# Nanobody mutations against L-rhamnose mutarotase

The target was L-rhamnose mutarotase from an Acidobacteriota bacterium.

Target sequence: MSKTYNIKRFGNVIELKADKLEEYKALHSDSHPGVRHLLTKHNIKNYSIFLHQFDDGKYFLFSYFEYVGLDFDRDMEQLKTDPENQRWWELTDPCQIPLKNRQPDEQWSQMEEVYHND

Starting nanobody, numbered sequentially along the chain: QVQLQESGGGLVQAGGSLRLSCAASGTILSDRQVGWYRQAPGKEREFVATIDSGGDTDYADSVKGRFTISRDNAKNTVYLQMNSLKPEDTAVYYCAVLLSGFFGVPSIVRYWGQGTQVTVSS

Structure prediction before any mutation:
């Protein structure tokens, strides 16, 4: 098995509504139906979401994932149009507040990678 | 079941104004990205305006300064105020609810309204 891939890494940030904190955590619990199998199917690995509360009391989500496939655009298009994934996003989108500096057609904001060590 | 119903279209002379409304059932519009799109005869549907769950708005260049998207959360309704209307604004106008739950992936329209006709005469 080769240990070398062309791995693409993604870091993202979004605000979480304070009154959706417990709902968001419950949606991502191990006992709740999710779309983990769709992430695997579309070559997404090591997907983590981190929660942090800042001094002003606002909550933010920071996500990280790796893409290990051959055609990112095709995988993302298939994920975007999958009805099961769309039903998942109908649950998660209302918990979040897009940042003001996001691209107009995005929900999460992409962060710049400034350091990587294997 | 999500339903979107537009209203407020009609015939208006150039330079006039109309306000379109999009009332929703089965979804809460203040939790969603909501957009207006339009389709003239023989053309593809095109973007007009959006408002996101945080209240931020965006507009097509052709309507900036003339159109304003807004939301009334108590009525679960989104509006499009159209001022200084031109004949080229003639189209069927559609309300849309968008999904965008994954970074770097453009929003996709999940639900479309029925459409309302706007006709601007010269």

All structures and binding effects were computed predictions, and none was measured experimentally.

## D to T at position 52, I to T at position 108

The two threonines ranked lower than the starting nanobody, which remained the template, the best design so far. In CDR2, T52 kept contact with target P98 but lost the aspartate's salt bridge to target R102. In CDR3, T108 retained target K80 but no longer reached T81. Either the missing charge or the smaller hydrophobic surface could have been responsible.

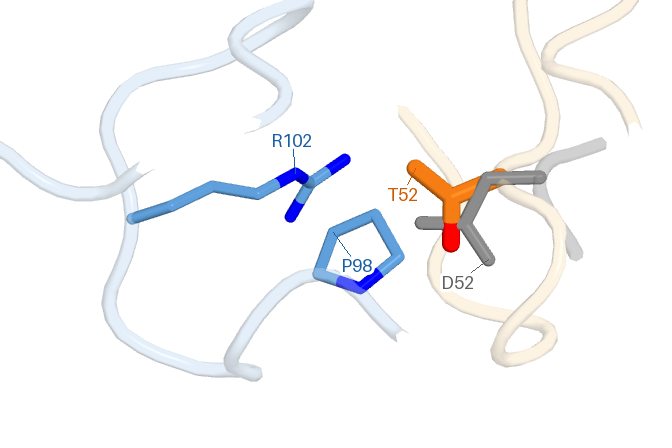
D to T at position 52 near target P98 and R102, with the old side chain gray, the new one orange and target residues blue. Throughout, dashed lines are the polar contacts of just the one model drawn; the description keeps to bonds found in a majority of the models.

## D to Q at position 52, G to M at position 101, F to V at position 102

The calculation strongly disfavored these three mutations. In the template, D52 paired with target R102, the G101 backbone hydrogen-bonded to target D93 and W108, and F102 lay against target I44, Y47, F65, M76 and W89. The mutant could not be placed reliably, so its contacts offered no explanation.

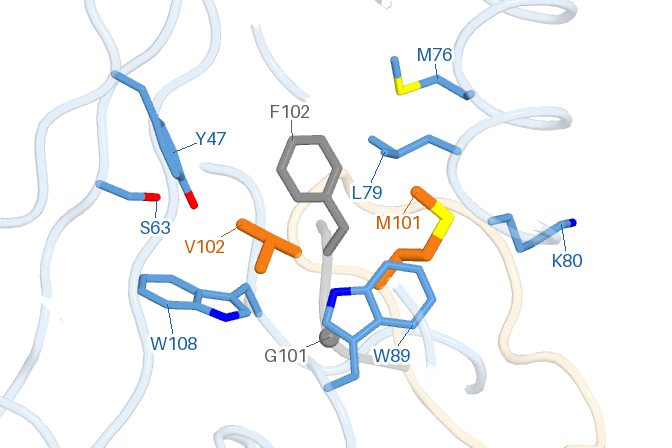
F to V at position 102 and G to M at position 101, with target Y47, M76, W89 and W108.

## R to F at position 32, F to E at position 102

The predicted effect of this pair was positive, and it became the template. In CDR1, F32 gave up a hydrogen bond to the target E90 backbone but rested on E90, D93 and P94. Binder E102 exchanged largely hydrophobic contacts for hydrogen bonds to target H28 and T92, plus one from its backbone to target Y47. The carboxylate may have satisfied polar groups that a phenyl ring could not, although neither mutation was tested alone.

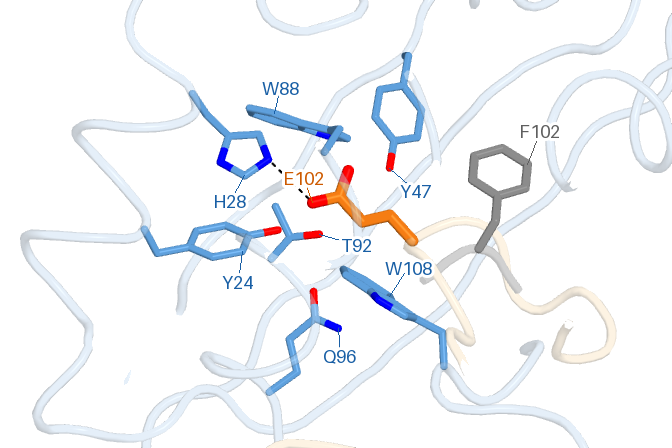
F to E at position 102, with target Y24, H28, Y47, W88 and T92.

## E to V at position 102, P to D at position 106

With V102 and D106, the design ranked far lower. Valine lost the glutamate's hydrogen bonds and lay instead against target M76, L79, K80 and W89. Binder P106 had touched target D105 and made a backbone hydrogen bond to target K80, whereas aspartate put a negative charge beside D105. Lost polar anchoring and charge repulsion were both plausible costs.

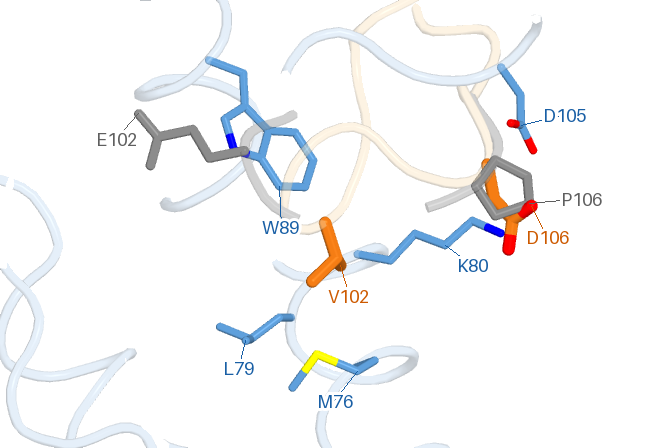
E to V at position 102 and P to D at position 106 near target M76, K80, W89 and D105, with the old binder laid onto the new pose.

## E to N at position 102, V to I at position 105

The calculation favored N102 with I105, and both were carried forward. Asparagine hydrogen-bonded to target Y47, giving up the bonds to H28 and T92. Isoleucine kept the valine's contacts with target M76 and K80 and also reached F72, while binder D58 gained a salt bridge to target R102. These additions may have outweighed the lost bonds.

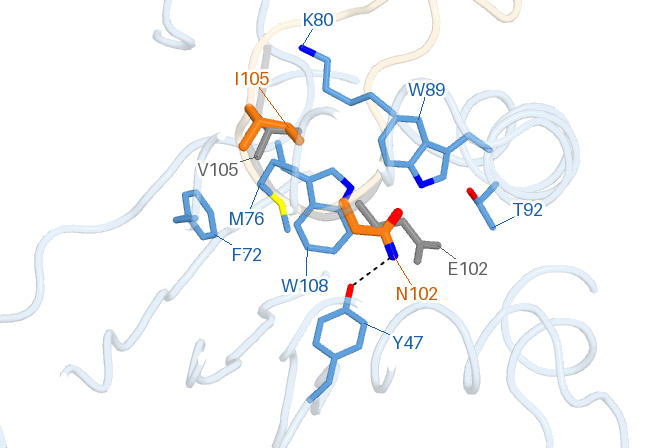
E to N at position 102 and V to I at position 105, with target Y47, F72, M76 and K80.

## N to E at position 102, F to L at position 103, I to V at position 108

This combination ranked higher and became the template. The restored E102 hydrogen-bonded to target Y24, H28 and W88, all able to donate to a carboxylate, and held Y47 through its backbone. Binder F103 had touched target L39, F65, M76, L79 and W89; leucine settled against I44, Y47 and F65. Binder V108 kept target K80 but lost T81. The smaller leucine may have let the neighboring glutamate seat better, though the contributions were not separated.

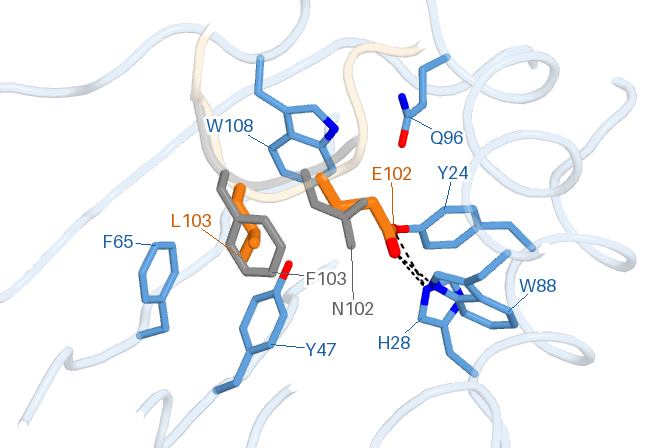
F to L at position 103 and N to E at position 102, with target Y24, H28, Y47, F65 and W88.

## L to M at position 103, R to M at position 110

Two methionines had a strongly negative predicted effect. M103 kept the leucine's partners and added target W89. M110 touched target E90 but lost the arginine's salt bridge to it and the contact with target Q86. The missing charge pair was the more visible cost, but a penalty for the flexible M103 remained possible.

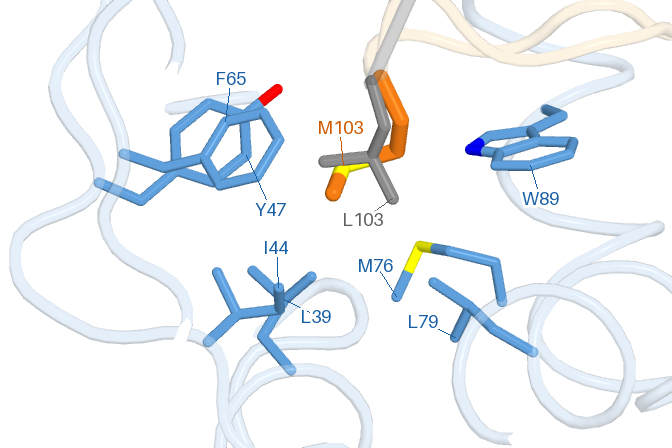
L to M at position 103, with target I44, Y47, F65 and W89.

## V to T at position 34, D to G at position 56

T34 with G56 was favored by the calculation, giving a new template. Binder position 34 had no stable target contact before or after. G56 gave up a salt bridge to target K100 and only grazed R102, while binder S53 regained a hydrogen bond to the target Q96 backbone. The contacts did not clearly explain the gain; glycine may have let CDR2 adjust its shape.

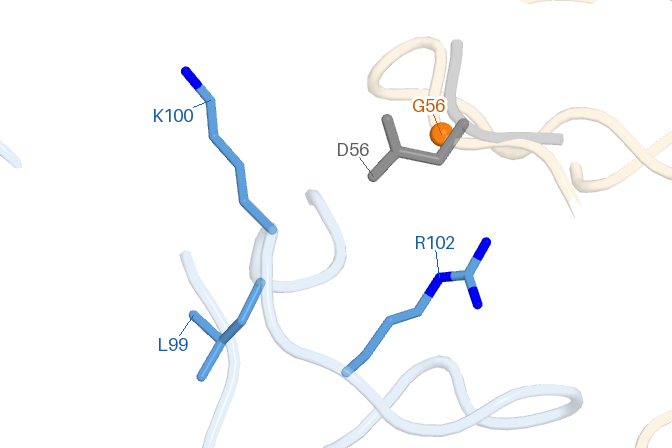
D to G at position 56, with target L99, K100 and R102.

## G to L at position 101, I to V at position 105

The design carrying L101 and V105 ranked far lower. Leucine touched target K80 and W89, but the glycine's backbone hydrogen bonds to target D93 and W108 disappeared, as did the bond from binder E102 to target Y47. V105 lost target K80. A bulky side chain at binder position 101 probably disturbed a turn suited to glycine.

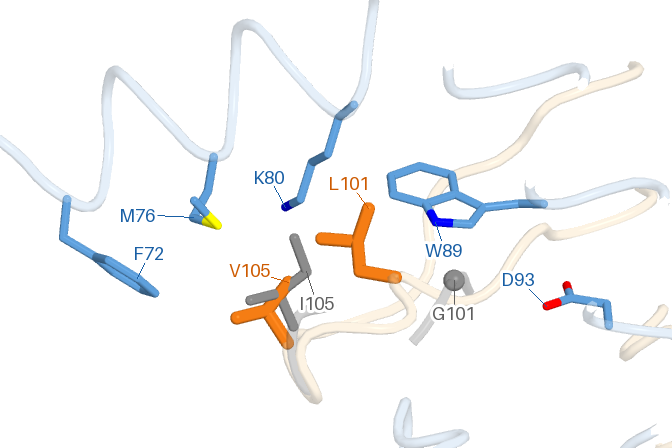
I to V at position 105 and G to L at position 101, with target F72, M76, K80, W89 and D93.

## D to Y at position 58, S to N at position 100

For Y58 with N100, the predicted effect was negative. Tyrosine lay against target R102 and P104 but could not replace the aspartate's salt bridge to R102. N100 reproduced the serine's contacts with target D93 and Q107, which made the lost charge the likelier cause.

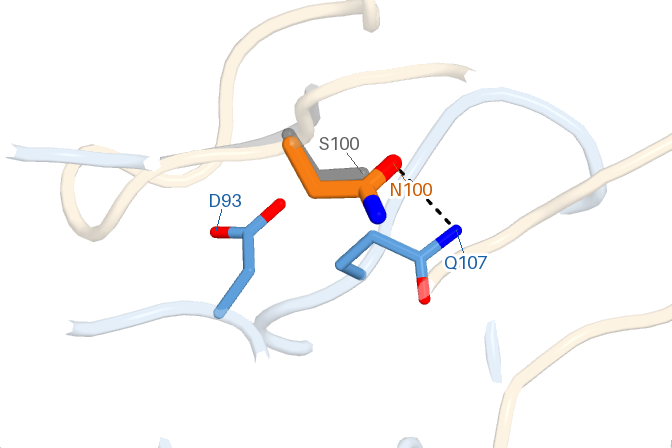
S to N at position 100, with target D93 and Q107.

## S to T at position 100, L to F at position 103

The calculation disfavored T100 with F103. Threonine preserved the serine's contacts, and phenylalanine added target L39, M76, L79 and W89 to the leucine's partners. However, binder E102 lost its bond to target Y24 and engaged Y47 by side chain instead of backbone. The ring's broader packing may have come at its neighbor's expense.

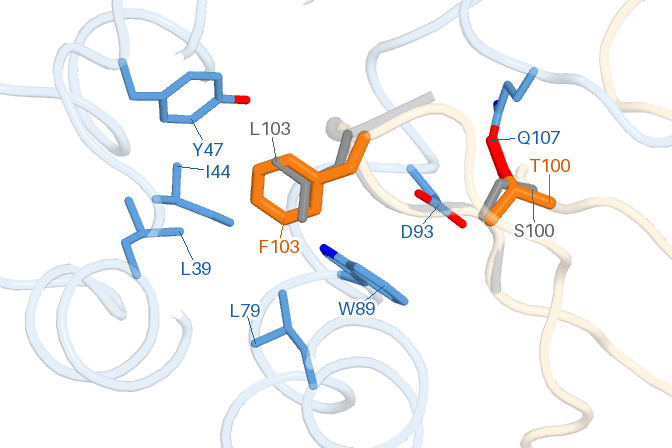
L to F at position 103 and S to T at position 100, with target L39, Y47, W89, D93 and Q107.

## D to F at position 52, G to E at position 56, Y to K at position 111

Together these mutations ranked far below the template. F52 touched target P98, R102 and Q107 without the former salt bridge. E56 reached target K100 but formed no charge pair, and K111 lost the tyrosine's hydrogen bond and packing with target E90. The added surface contact apparently did not repay the polar losses.

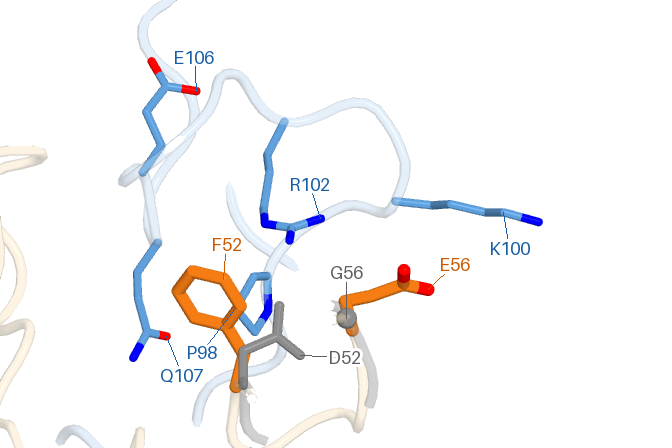
D to F at position 52 and G to E at position 56, with target P98, K100, R102 and Q107.

## S to T at position 100, E to K at position 102

T100 with K102 was strongly disfavored. Lysine kept a hydrogen bond to target H28 but lost those to Y24, W88 and Y47, and T100 lost its bond to target Q107. Since a lysine side chain cannot accept hydrogen bonds, it was probably a poor match for the donors that had surrounded the glutamate.

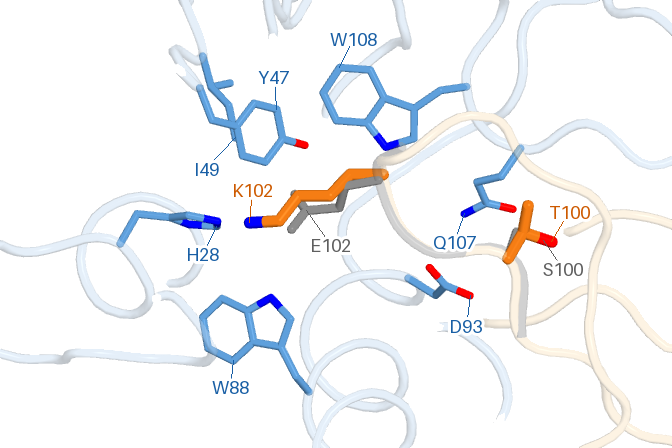
E to K at position 102 and S to T at position 100, with target H28, Y47, W88, Q107 and W108.

## D to L at position 52, S to F at position 100, G to Y at position 104

The predicted effect of these three mutations was strongly negative. L52 lost the salt bridge to target R102, and F100 lay along target D105, E106 and Q107 without the serine's bond to Q107. Binder G104 had only brushed target N12 and W108, whereas tyrosine met E106 and Q110. Binder P106 also lost its backbone bond to target K80, suggesting that the added bulk shifted CDR3.

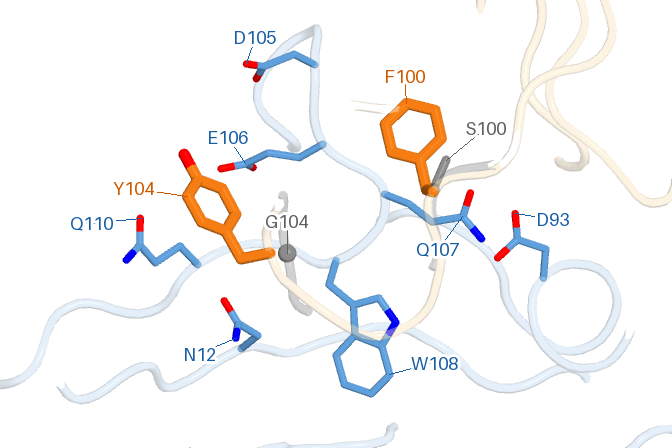
S to F at position 100 and G to Y at position 104, with target D105, E106, Q107 and Q110.

## F to I at position 32, S to T at position 100, E to L at position 102

This design ranked much lower. I32 barely reached target P94, where the ring had covered E90, D93 and P94, while T100 kept the serine's contacts. L102 lost all the glutamate's hydrogen bonds and touched only target W89. Binder L103 also left target I44 and Y47, consistent with a loop that had lost a polar anchor.

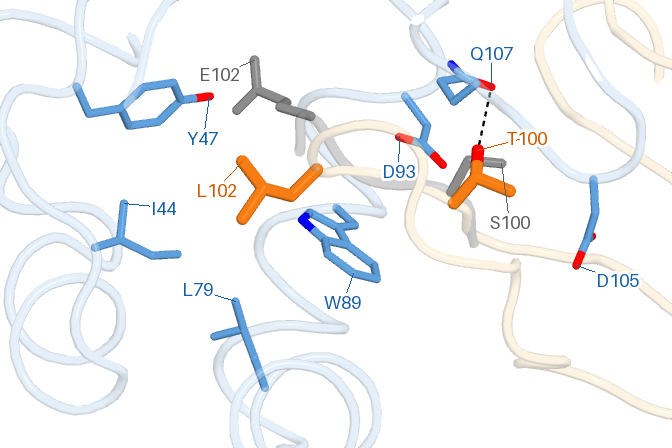
E to L at position 102 and S to T at position 100, with target I44, Y47, W89, D93 and Q107.

## L to T at position 99, L to M at position 103, I to M at position 105

The calculation disfavored these CDR3 mutations. T99 kept target W89 but lost Q86 and E90. M103 added target L39 and L79, and M105 exchanged target F72 for W89. The longer, more flexible methionines may have fitted less well than the branched residues, or the shorter T99 may have given up useful packing.

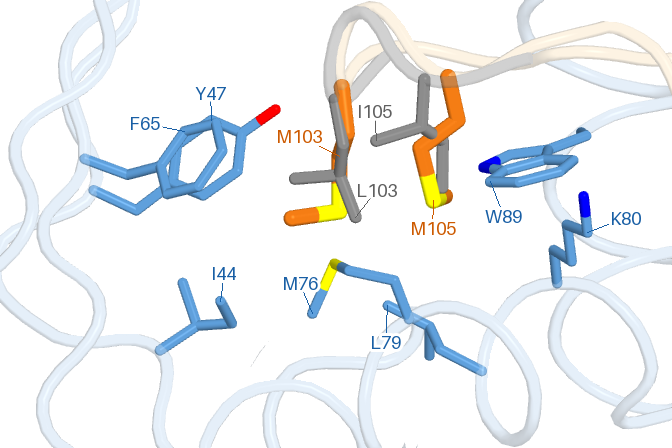
L to M at position 103 and I to M at position 105, with target I44, F65, M76, L79 and W89.

## D to F at position 58, Y to A at position 111

The predicted effect of F58 with A111 was about neutral, and the template was kept. Phenylalanine replaced the salt bridge to target R102 with packing along R102, Q103 and P104. Alanine lost the tyrosine's hold on target E90. New contacts, including a hydrogen bond from binder Q33 to the target E106 backbone, may have balanced these losses.

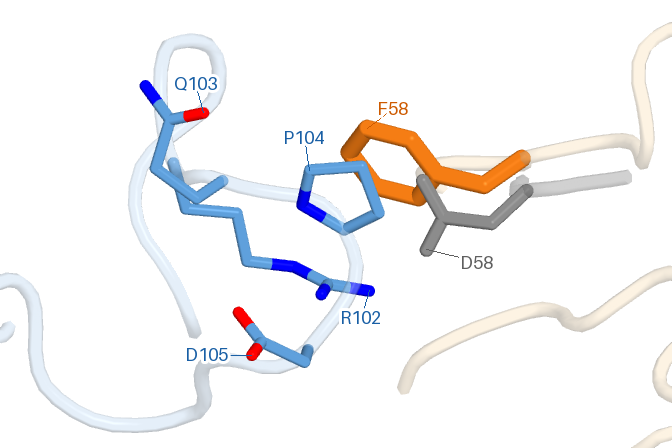
D to F at position 58, with target R102, Q103, P104 and D105.

## L to R at position 98, L to A at position 99, G to N at position 101

These mutations were strongly disfavored by the calculation. R98 formed a salt bridge to target D105, where leucine had only grazed target D93. However, A99 lost target Q86 and E90, and N101 touched target W89 in place of the glycine's backbone bonds to D93 and W108. The new charge pair apparently could not offset the disruption beside it.

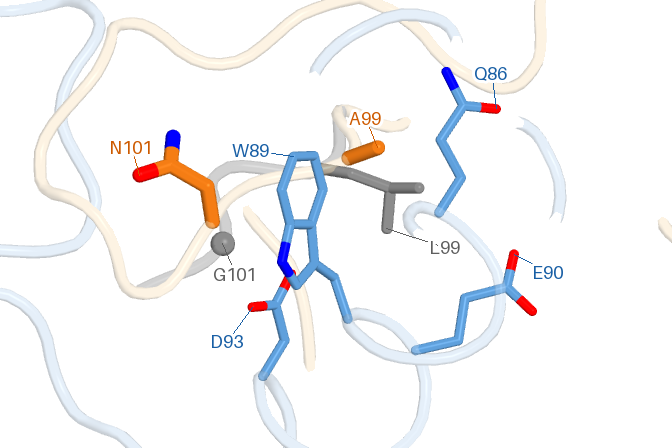
G to N at position 101 and L to A at position 99, with target Q86, W89, E90 and D93.

## The resulting design

The best design was the template established by V to T at position 34 and D to G at position 56. It also carried F32, E102, L103, I105 and V108, ranked far higher than the start, and had a confidently predicted interface.

Final sequence: QVQLQESGGGLVQAGGSLRLSCAASGTILSDFQTGWYRQAPGKEREFVATIDSGGGTDYADSVKGRFTISRDNAKNTVYLQMNSLKPEDTAVYYCAVLLSGELGIPSVVRYWGQGTQVTVSS

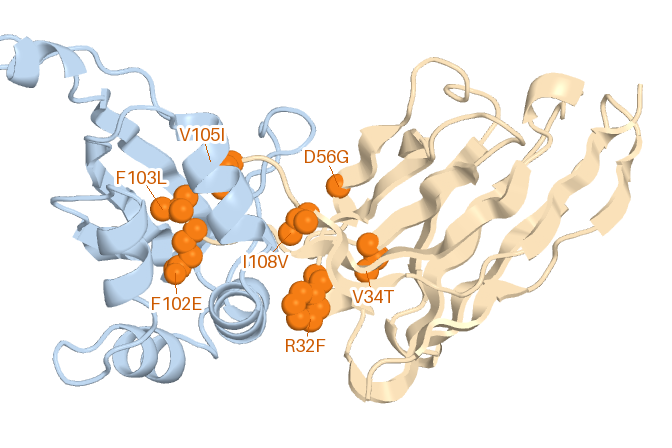
The whole final complex, with the target pale blue, the binder pale orange and side chains that differ from the start as orange spheres.

## What the predictions favored

CDR3 carried most of the modelled interface. The predictions favored a hydrogen-bond acceptor at binder position 102, with glutamate facing target Y24, H28 and W88 in the best design. Asparagine also appeared in a favored design, whereas every design with valine, leucine or lysine there ranked far lower. So did every replacement of binder G101, whose backbone bonded to target D93 and W108.

Around that anchor, the calculation favored a small, polar S100 and branched hydrophobic residues: L99 against target Q86, W89 and E90, L103 against target I44, Y47 and F65, and I105 against target F72, M76 and K80. Further out, it favored an aromatic F32 over target P94, an acidic D52 opposite target R102, and a basic R110 opposite target E90. Binder D58 and Y111 could be exchanged together for phenylalanine and alanine with little predicted change.

Because mutations always came in groups, these preferences remained inferences. The predictions argued against bulk at binder positions 100, 101 and 104, an acid at binder position 106, and extra hydrophobic contact gained at the expense of the central hydrogen bonds.